Biochemist: An arginine sits on a helix of the target, among aromatic and polar side chains. How does the binder meet it? The target is a YhcG N-terminal domain-containing protein from Pseudomonadota.

Target: MTTPLIPQSDFNEITQLIHAARQRAVQAVNTGLIELYWQVGQFISRKIEQAEWGNGVVAQLAEHLARTQPGLRGFTRPNLFRMRQFYEGRIQL

Starting 89-residue minibinder: SLSPEERLEEILYEIHMDAAGDDSEEARRYMRRSLRRRFPGYSEEEAEEAEEEEDDSEEGRRRRRSFRRLRRSARAFFRRKAREAAAAQ

Structural biologist: That is the target's Arg82, paired with binder Glu14. The binder's first helix lays Leu8, Ile11, Leu12 and Ile15 against the site, and its fourth adds Leu70, Phe77 and Phe78. All structures and outcomes here are computed, coming from comparisons of predicted interfaces rather than measurements.

Biochemist: What does Asp18→Glu + Arg69→Ser do to the binder?

Structural biologist: Predicted binding is stronger, and this variant becomes the reference. Asp18, in the first helix, hydrogen-bonds to the target's Thr76 and Asn79. The longer glutamate keeps the Thr76 bond and reaches a salt bridge with Arg82. In the fourth helix, Ser69 trades contact with target Val26 for a hydrogen bond to Asn30. Either mutation could be responsible.

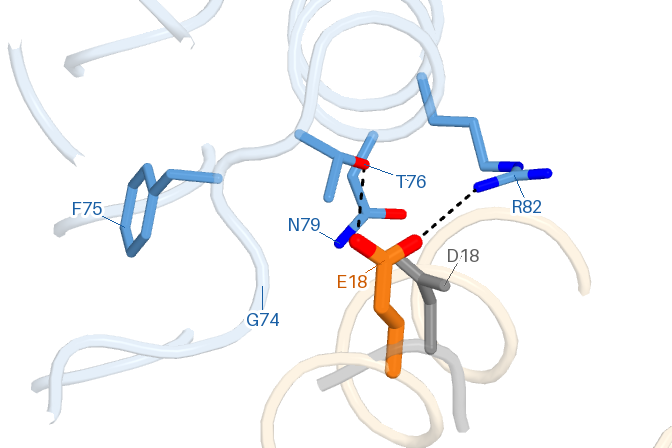
Asp18→Glu near target Thr76, Asn79 and Arg82, with the old side chain gray, the new one orange and target residues blue. Here and below, any dashes link polar atoms that lie close in one sampled model; only those that persist from model to model count as bonds in the text.

Biochemist: And Phe77→Leu?

Structural biologist: The modelled interaction gets weaker, so Phe77 stays. From the fourth helix, its ring spans the target's Ile34, Glu35, Trp38 and Phe86, whereas leucine reaches only Ile34. Being hydrophobic is apparently not enough for so broad a patch.

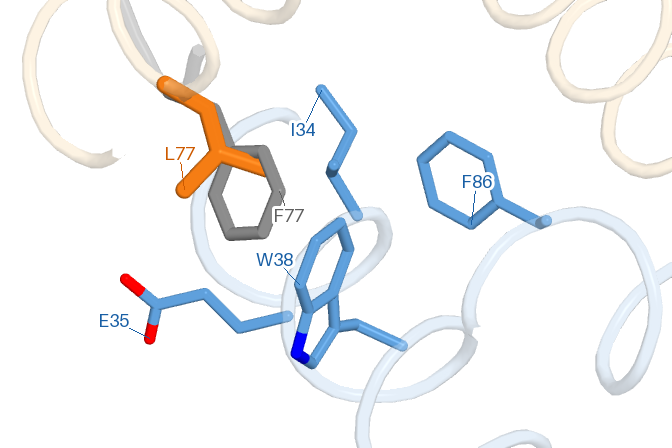
Phe77→Leu with target Ile34, Glu35, Trp38 and Phe86.

Biochemist: What about Glu14→Thr + Glu18→Ile?

Structural biologist: It is far less likely to bind, by the model, and is dropped. No reliable pose emerges. Both salt bridges to target Arg82 are removed, and isoleucine cannot hydrogen-bond to Thr76. That lost polar pairing is a plausible cause, though the two mutations cannot be separated.

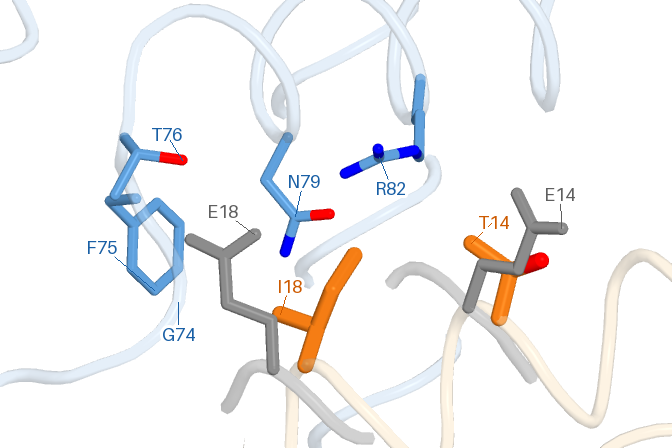
Glu14→Thr + Glu18→Ile laid onto the reference pose, near target Thr76, Asn79 and Arg82.

Biochemist: How does Ser73→Ala fare?

Structural biologist: It is predicted to bind more tightly and becomes the reference. The serine, in the fourth helix, only grazes the target's Gln27, Asn30, Thr31 and Ile34, while alanine settles against Asn30. Binder Ile11 also regains a contact with target Gln85. Alanine favors helices and has no hydroxyl to satisfy, which may suit this spot.

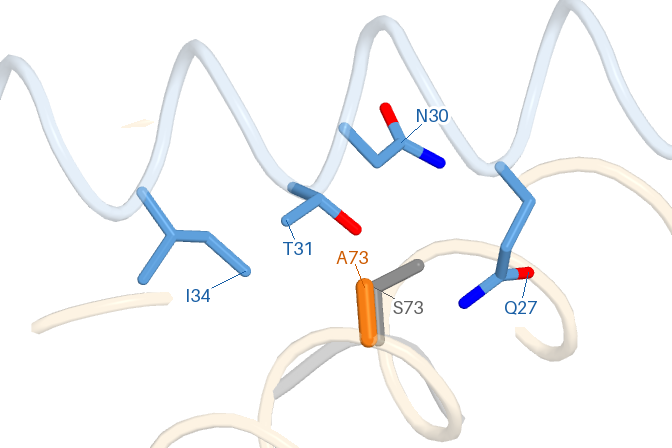
Ser73→Ala with target Gln27, Asn30, Thr31 and Ile34.

Biochemist: What happens with Leu8→Arg + Glu9→Leu, in the first helix?

Structural biologist: The modelled interaction gets stronger, and both are carried forward. Leu8 rests on the target's Gly89, Arg90 and Leu93. Arginine lies against Trp38, Phe86 and Gly89 and hydrogen-bonds to the backbone of Phe86 and Tyr87. Carbonyls near a helix end are natural partners for its charged tip. Position 9 has no lasting contact either way, so Arg8 is the likelier contributor, though it is not isolated.

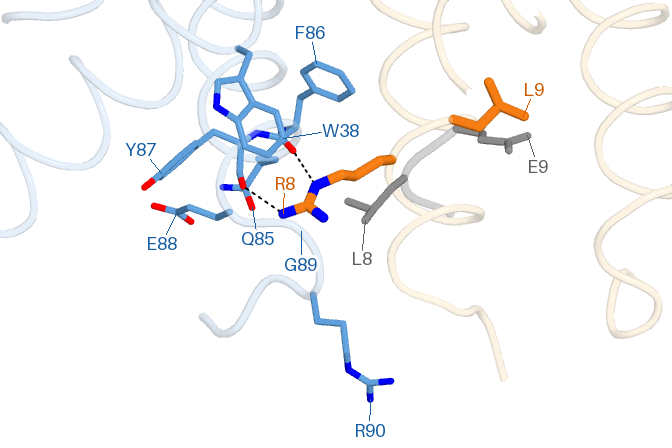
Leu8→Arg + Glu9→Leu near target Trp38, Phe86, Tyr87 and Gly89.

Biochemist: And Pro4→Ala + Arg63→Tyr + Arg71→Tyr?

Structural biologist: This variant is more likely to bind, by the model, and takes over as the reference. Ala4, early in the first helix, just brushes target Gly89. Positions 63 and 71, in the fourth, make no stable target contact before or after. The contacts don't explain the gain.

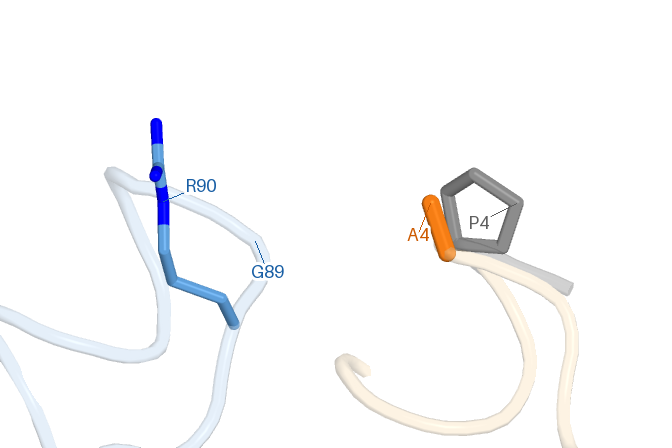
Pro4→Ala near target Gly89 and Arg90.

Biochemist: What comes of Tyr13→Thr + Tyr30→Ile?

Structural biologist: Predicted binding is about the same, so the reference stands. Neither position, in the first and second helices, engages the target. Binder Arg7 picks up target Ile91, while Glu14 loses its bridge to Arg82.

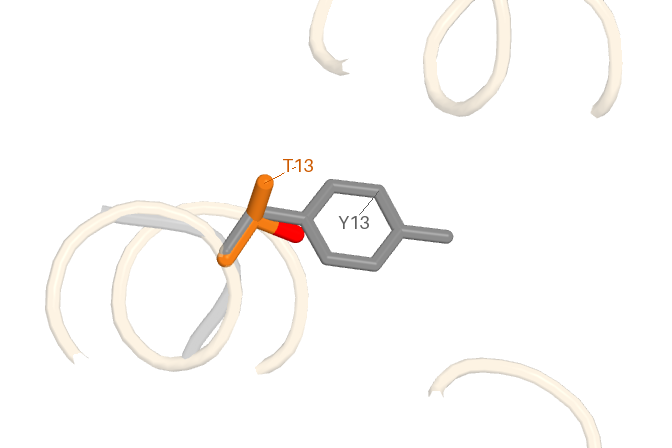
Tyr13→Thr, with no target residue close enough to draw.

Biochemist: And Ser66→Arg + Ala76→Glu?

Structural biologist: The modelled interaction is essentially unchanged, and neither is kept. Both sit in the fourth helix, and their new charges find no steady partner on the target.

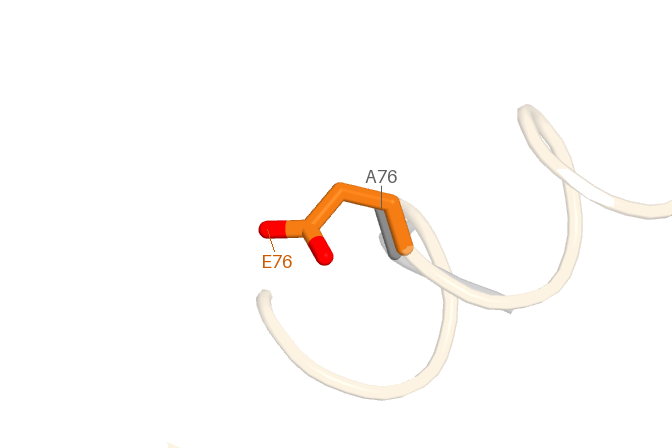
Ala76→Glu, with no target residue in range.

Biochemist: What about Glu26→Ala + Ser66→Arg + Ala82→Arg?

Structural biologist: It is about as likely to bind, by the model, so the reference remains. Binder position 26 is in the second helix, 66 and 82 in the fourth, and none holds the target with either side chain.

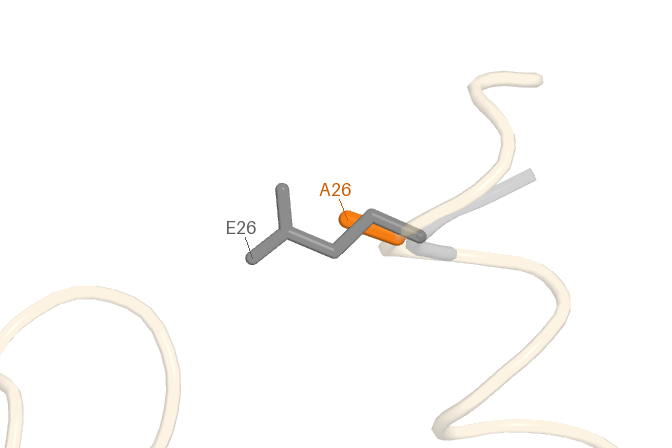
Glu26→Ala, with no target residue nearby to show.

Biochemist: And Glu26→Ala alone?

Structural biologist: Predicted binding holds level, and it is not adopted. With no target contact to lose, this charge appears dispensable.

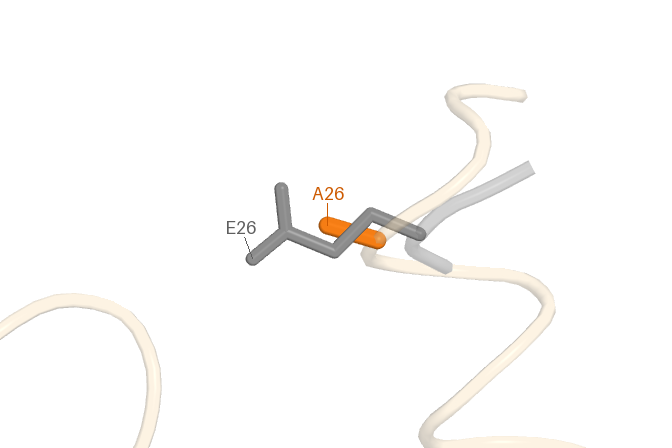
Glu26→Ala, without any target residue close enough to show.

Biochemist: How does Leu12→Glu + Glu18→Asn do?

Structural biologist: It is predicted to bind far more weakly and is set aside, with no dependable pose. Binder Leu12 nestles against the target's Ile34, Tyr37 and Phe86, where burying a carboxylate should be costly. Asn18 also lacks the charge to pair with Arg82. Either could do the damage.

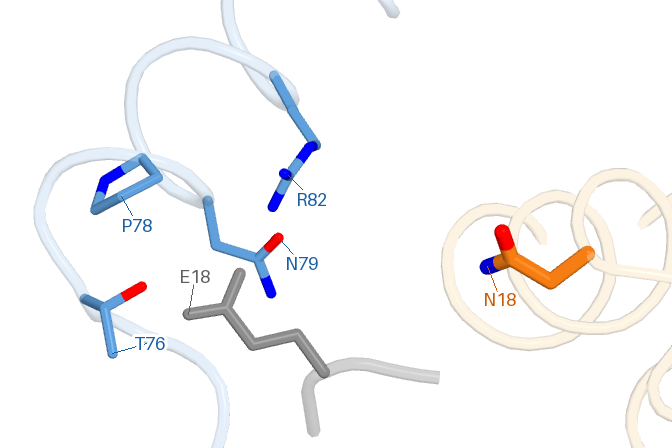
Glu18→Asn laid onto the reference pose, near target Thr76, Pro78, Asn79 and Arg82.

Biochemist: And Tyr13→Thr + Ala76→Glu?

Structural biologist: Predicted binding is weaker, so the reference holds. Thr13 stays clear of the target, and Glu76 skims its Gln27. Binder Leu70 loses target Asn30, and the bridge from Glu14 to Arg82 goes. Yet each mutation appears in an earlier neutral variant, one of which also lacks that bridge, so the cause is unclear.

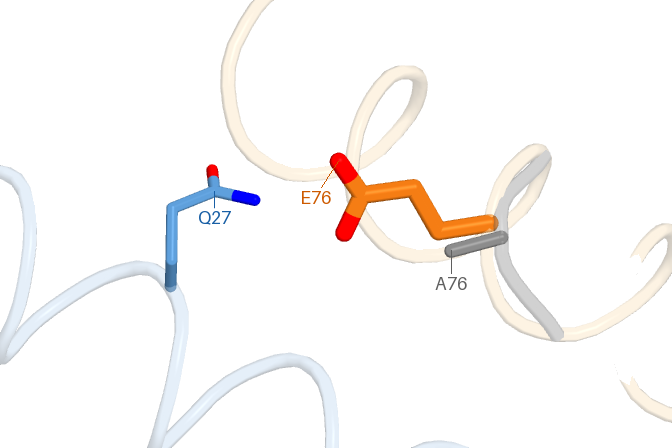
Ala76→Glu near target Gln27.

Biochemist: What does Arg7→Leu + Glu18→Arg + Phe78→His do?

Structural biologist: The modelled interaction gets far weaker, and the variant is discarded. The model cannot place it with confidence. Arg18 would put a positive charge beside target Arg82, and His78 makes the ring that meets target Phe86 smaller and more polar. Binder Arg7 has no steady contact to lose. Repulsion is plausible, but no single mutation can be blamed.

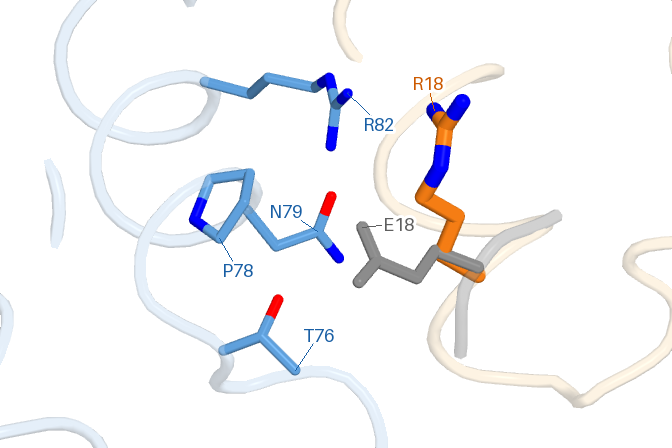
Glu18→Arg near target Thr76, Pro78, Asn79 and Arg82.

Biochemist: And Ile15→Tyr?

Structural biologist: That is far less likely to bind, by the model, so Ile15 stays. It fits among the target's Tyr37, Asn79, Arg82 and Met83, with a backbone hydrogen bond to Asn79. Tyrosine alone is enough to leave no credible pose, probably because the pocket needs a compact, nonpolar side chain.

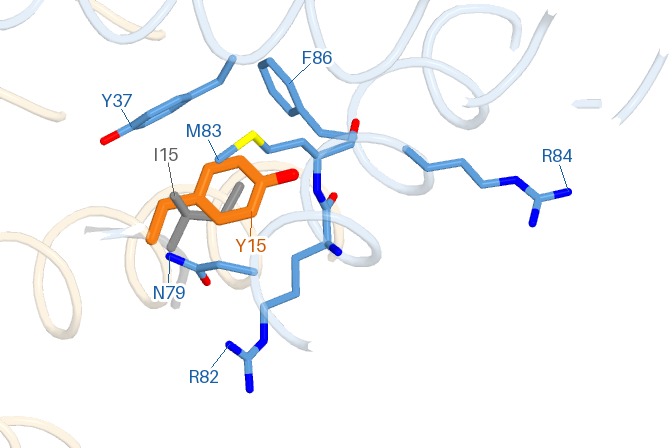
Ile15→Tyr with target Tyr37, Asn79, Arg82 and Met83.

Biochemist: What about Ile15→Gln + Leu70→Ser?

Structural biologist: Predicted binding is far weaker, again without a trustworthy pose, and neither is kept. Glutamine brings a polar amide to that same pocket, while serine removes the bulk that covers target Asn30 and Ile34. Both plausibly cost hydrophobic packing, in unknown shares.

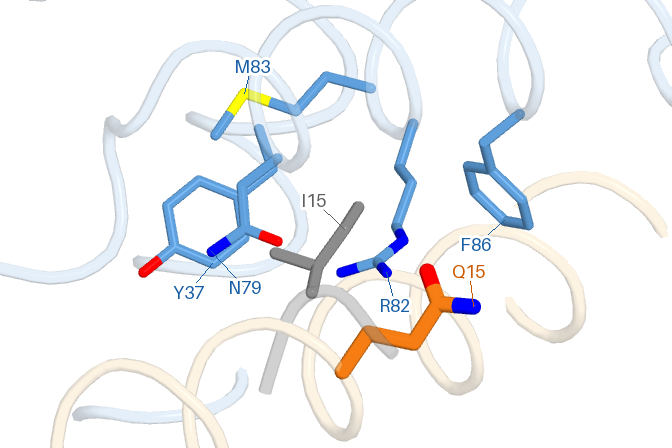
Ile15→Gln with target Tyr37, Asn79, Arg82 and Met83.

Biochemist: And Glu26→Ala + Ala76→Glu?

Structural biologist: The modelled interaction hardly changes, and the reference stays. Neither position keeps a target contact. Binder Arg7 gains a hydrogen bond to the backbone of target Gly89, and Glu14 again lets go of Arg82.

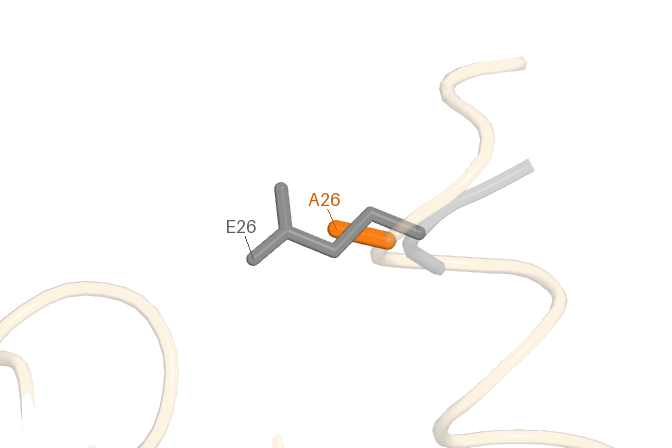
Glu26→Ala, with no target residue near enough to draw.

Biochemist: Which design comes out best?

Structural biologist: The one carrying Pro4→Ala + Leu8→Arg + Glu9→Leu + Asp18→Glu + Arg63→Tyr + Arg69→Ser + Arg71→Tyr + Ser73→Ala. Its interface is modelled confidently, and its predicted binding is far stronger than the starting design's.

Final sequence: SLSAEERRLEILYEIHMEAAGDDSEEARRYMRRSLRRRFPGYSEEEAEEAEEEEDDSEEGRRYRRSFRSLYRAARAFFRRKAREAAAAQ

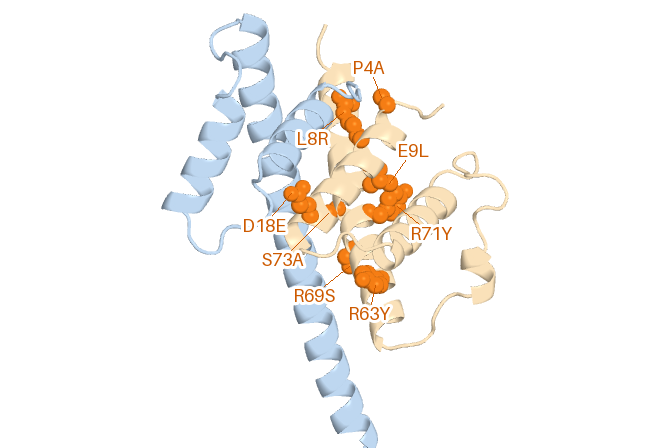
The final complex, target pale blue and binder pale orange, with side chains that differ from the start as orange spheres.

Biochemist: So what does this target want from a binder?

Structural biologist: The predictions favor a hydrophobic core with polar partners at its edges. On the binder's first helix, that means Ile11 and Leu12 against target Phe86, and a compact Ile15 between Tyr37 and Met83. At one end, Glu18 meets target Thr76 and Arg82, with Glu14 adding a more dispensable bridge. At the other, Arg8 reaches the backbone of target Phe86 and Tyr87.

On the fourth helix, they favor Leu70 and a small Ala73 against target Asn30, a broad Phe77 across Ile34 and Trp38, and Phe78 on Phe86. Binder Arg80 pairs with target Glu35 and Lys81 rests on Trp38, though neither is varied.

The clearest things to avoid are a bulky tyrosine at binder position 15 and shrinking Phe77 to leucine. With less certainty, since those mutations come in combinations, the predictions also disfavor polar side chains at 12, 15, 70 or 78, and giving up the negative charge at 18.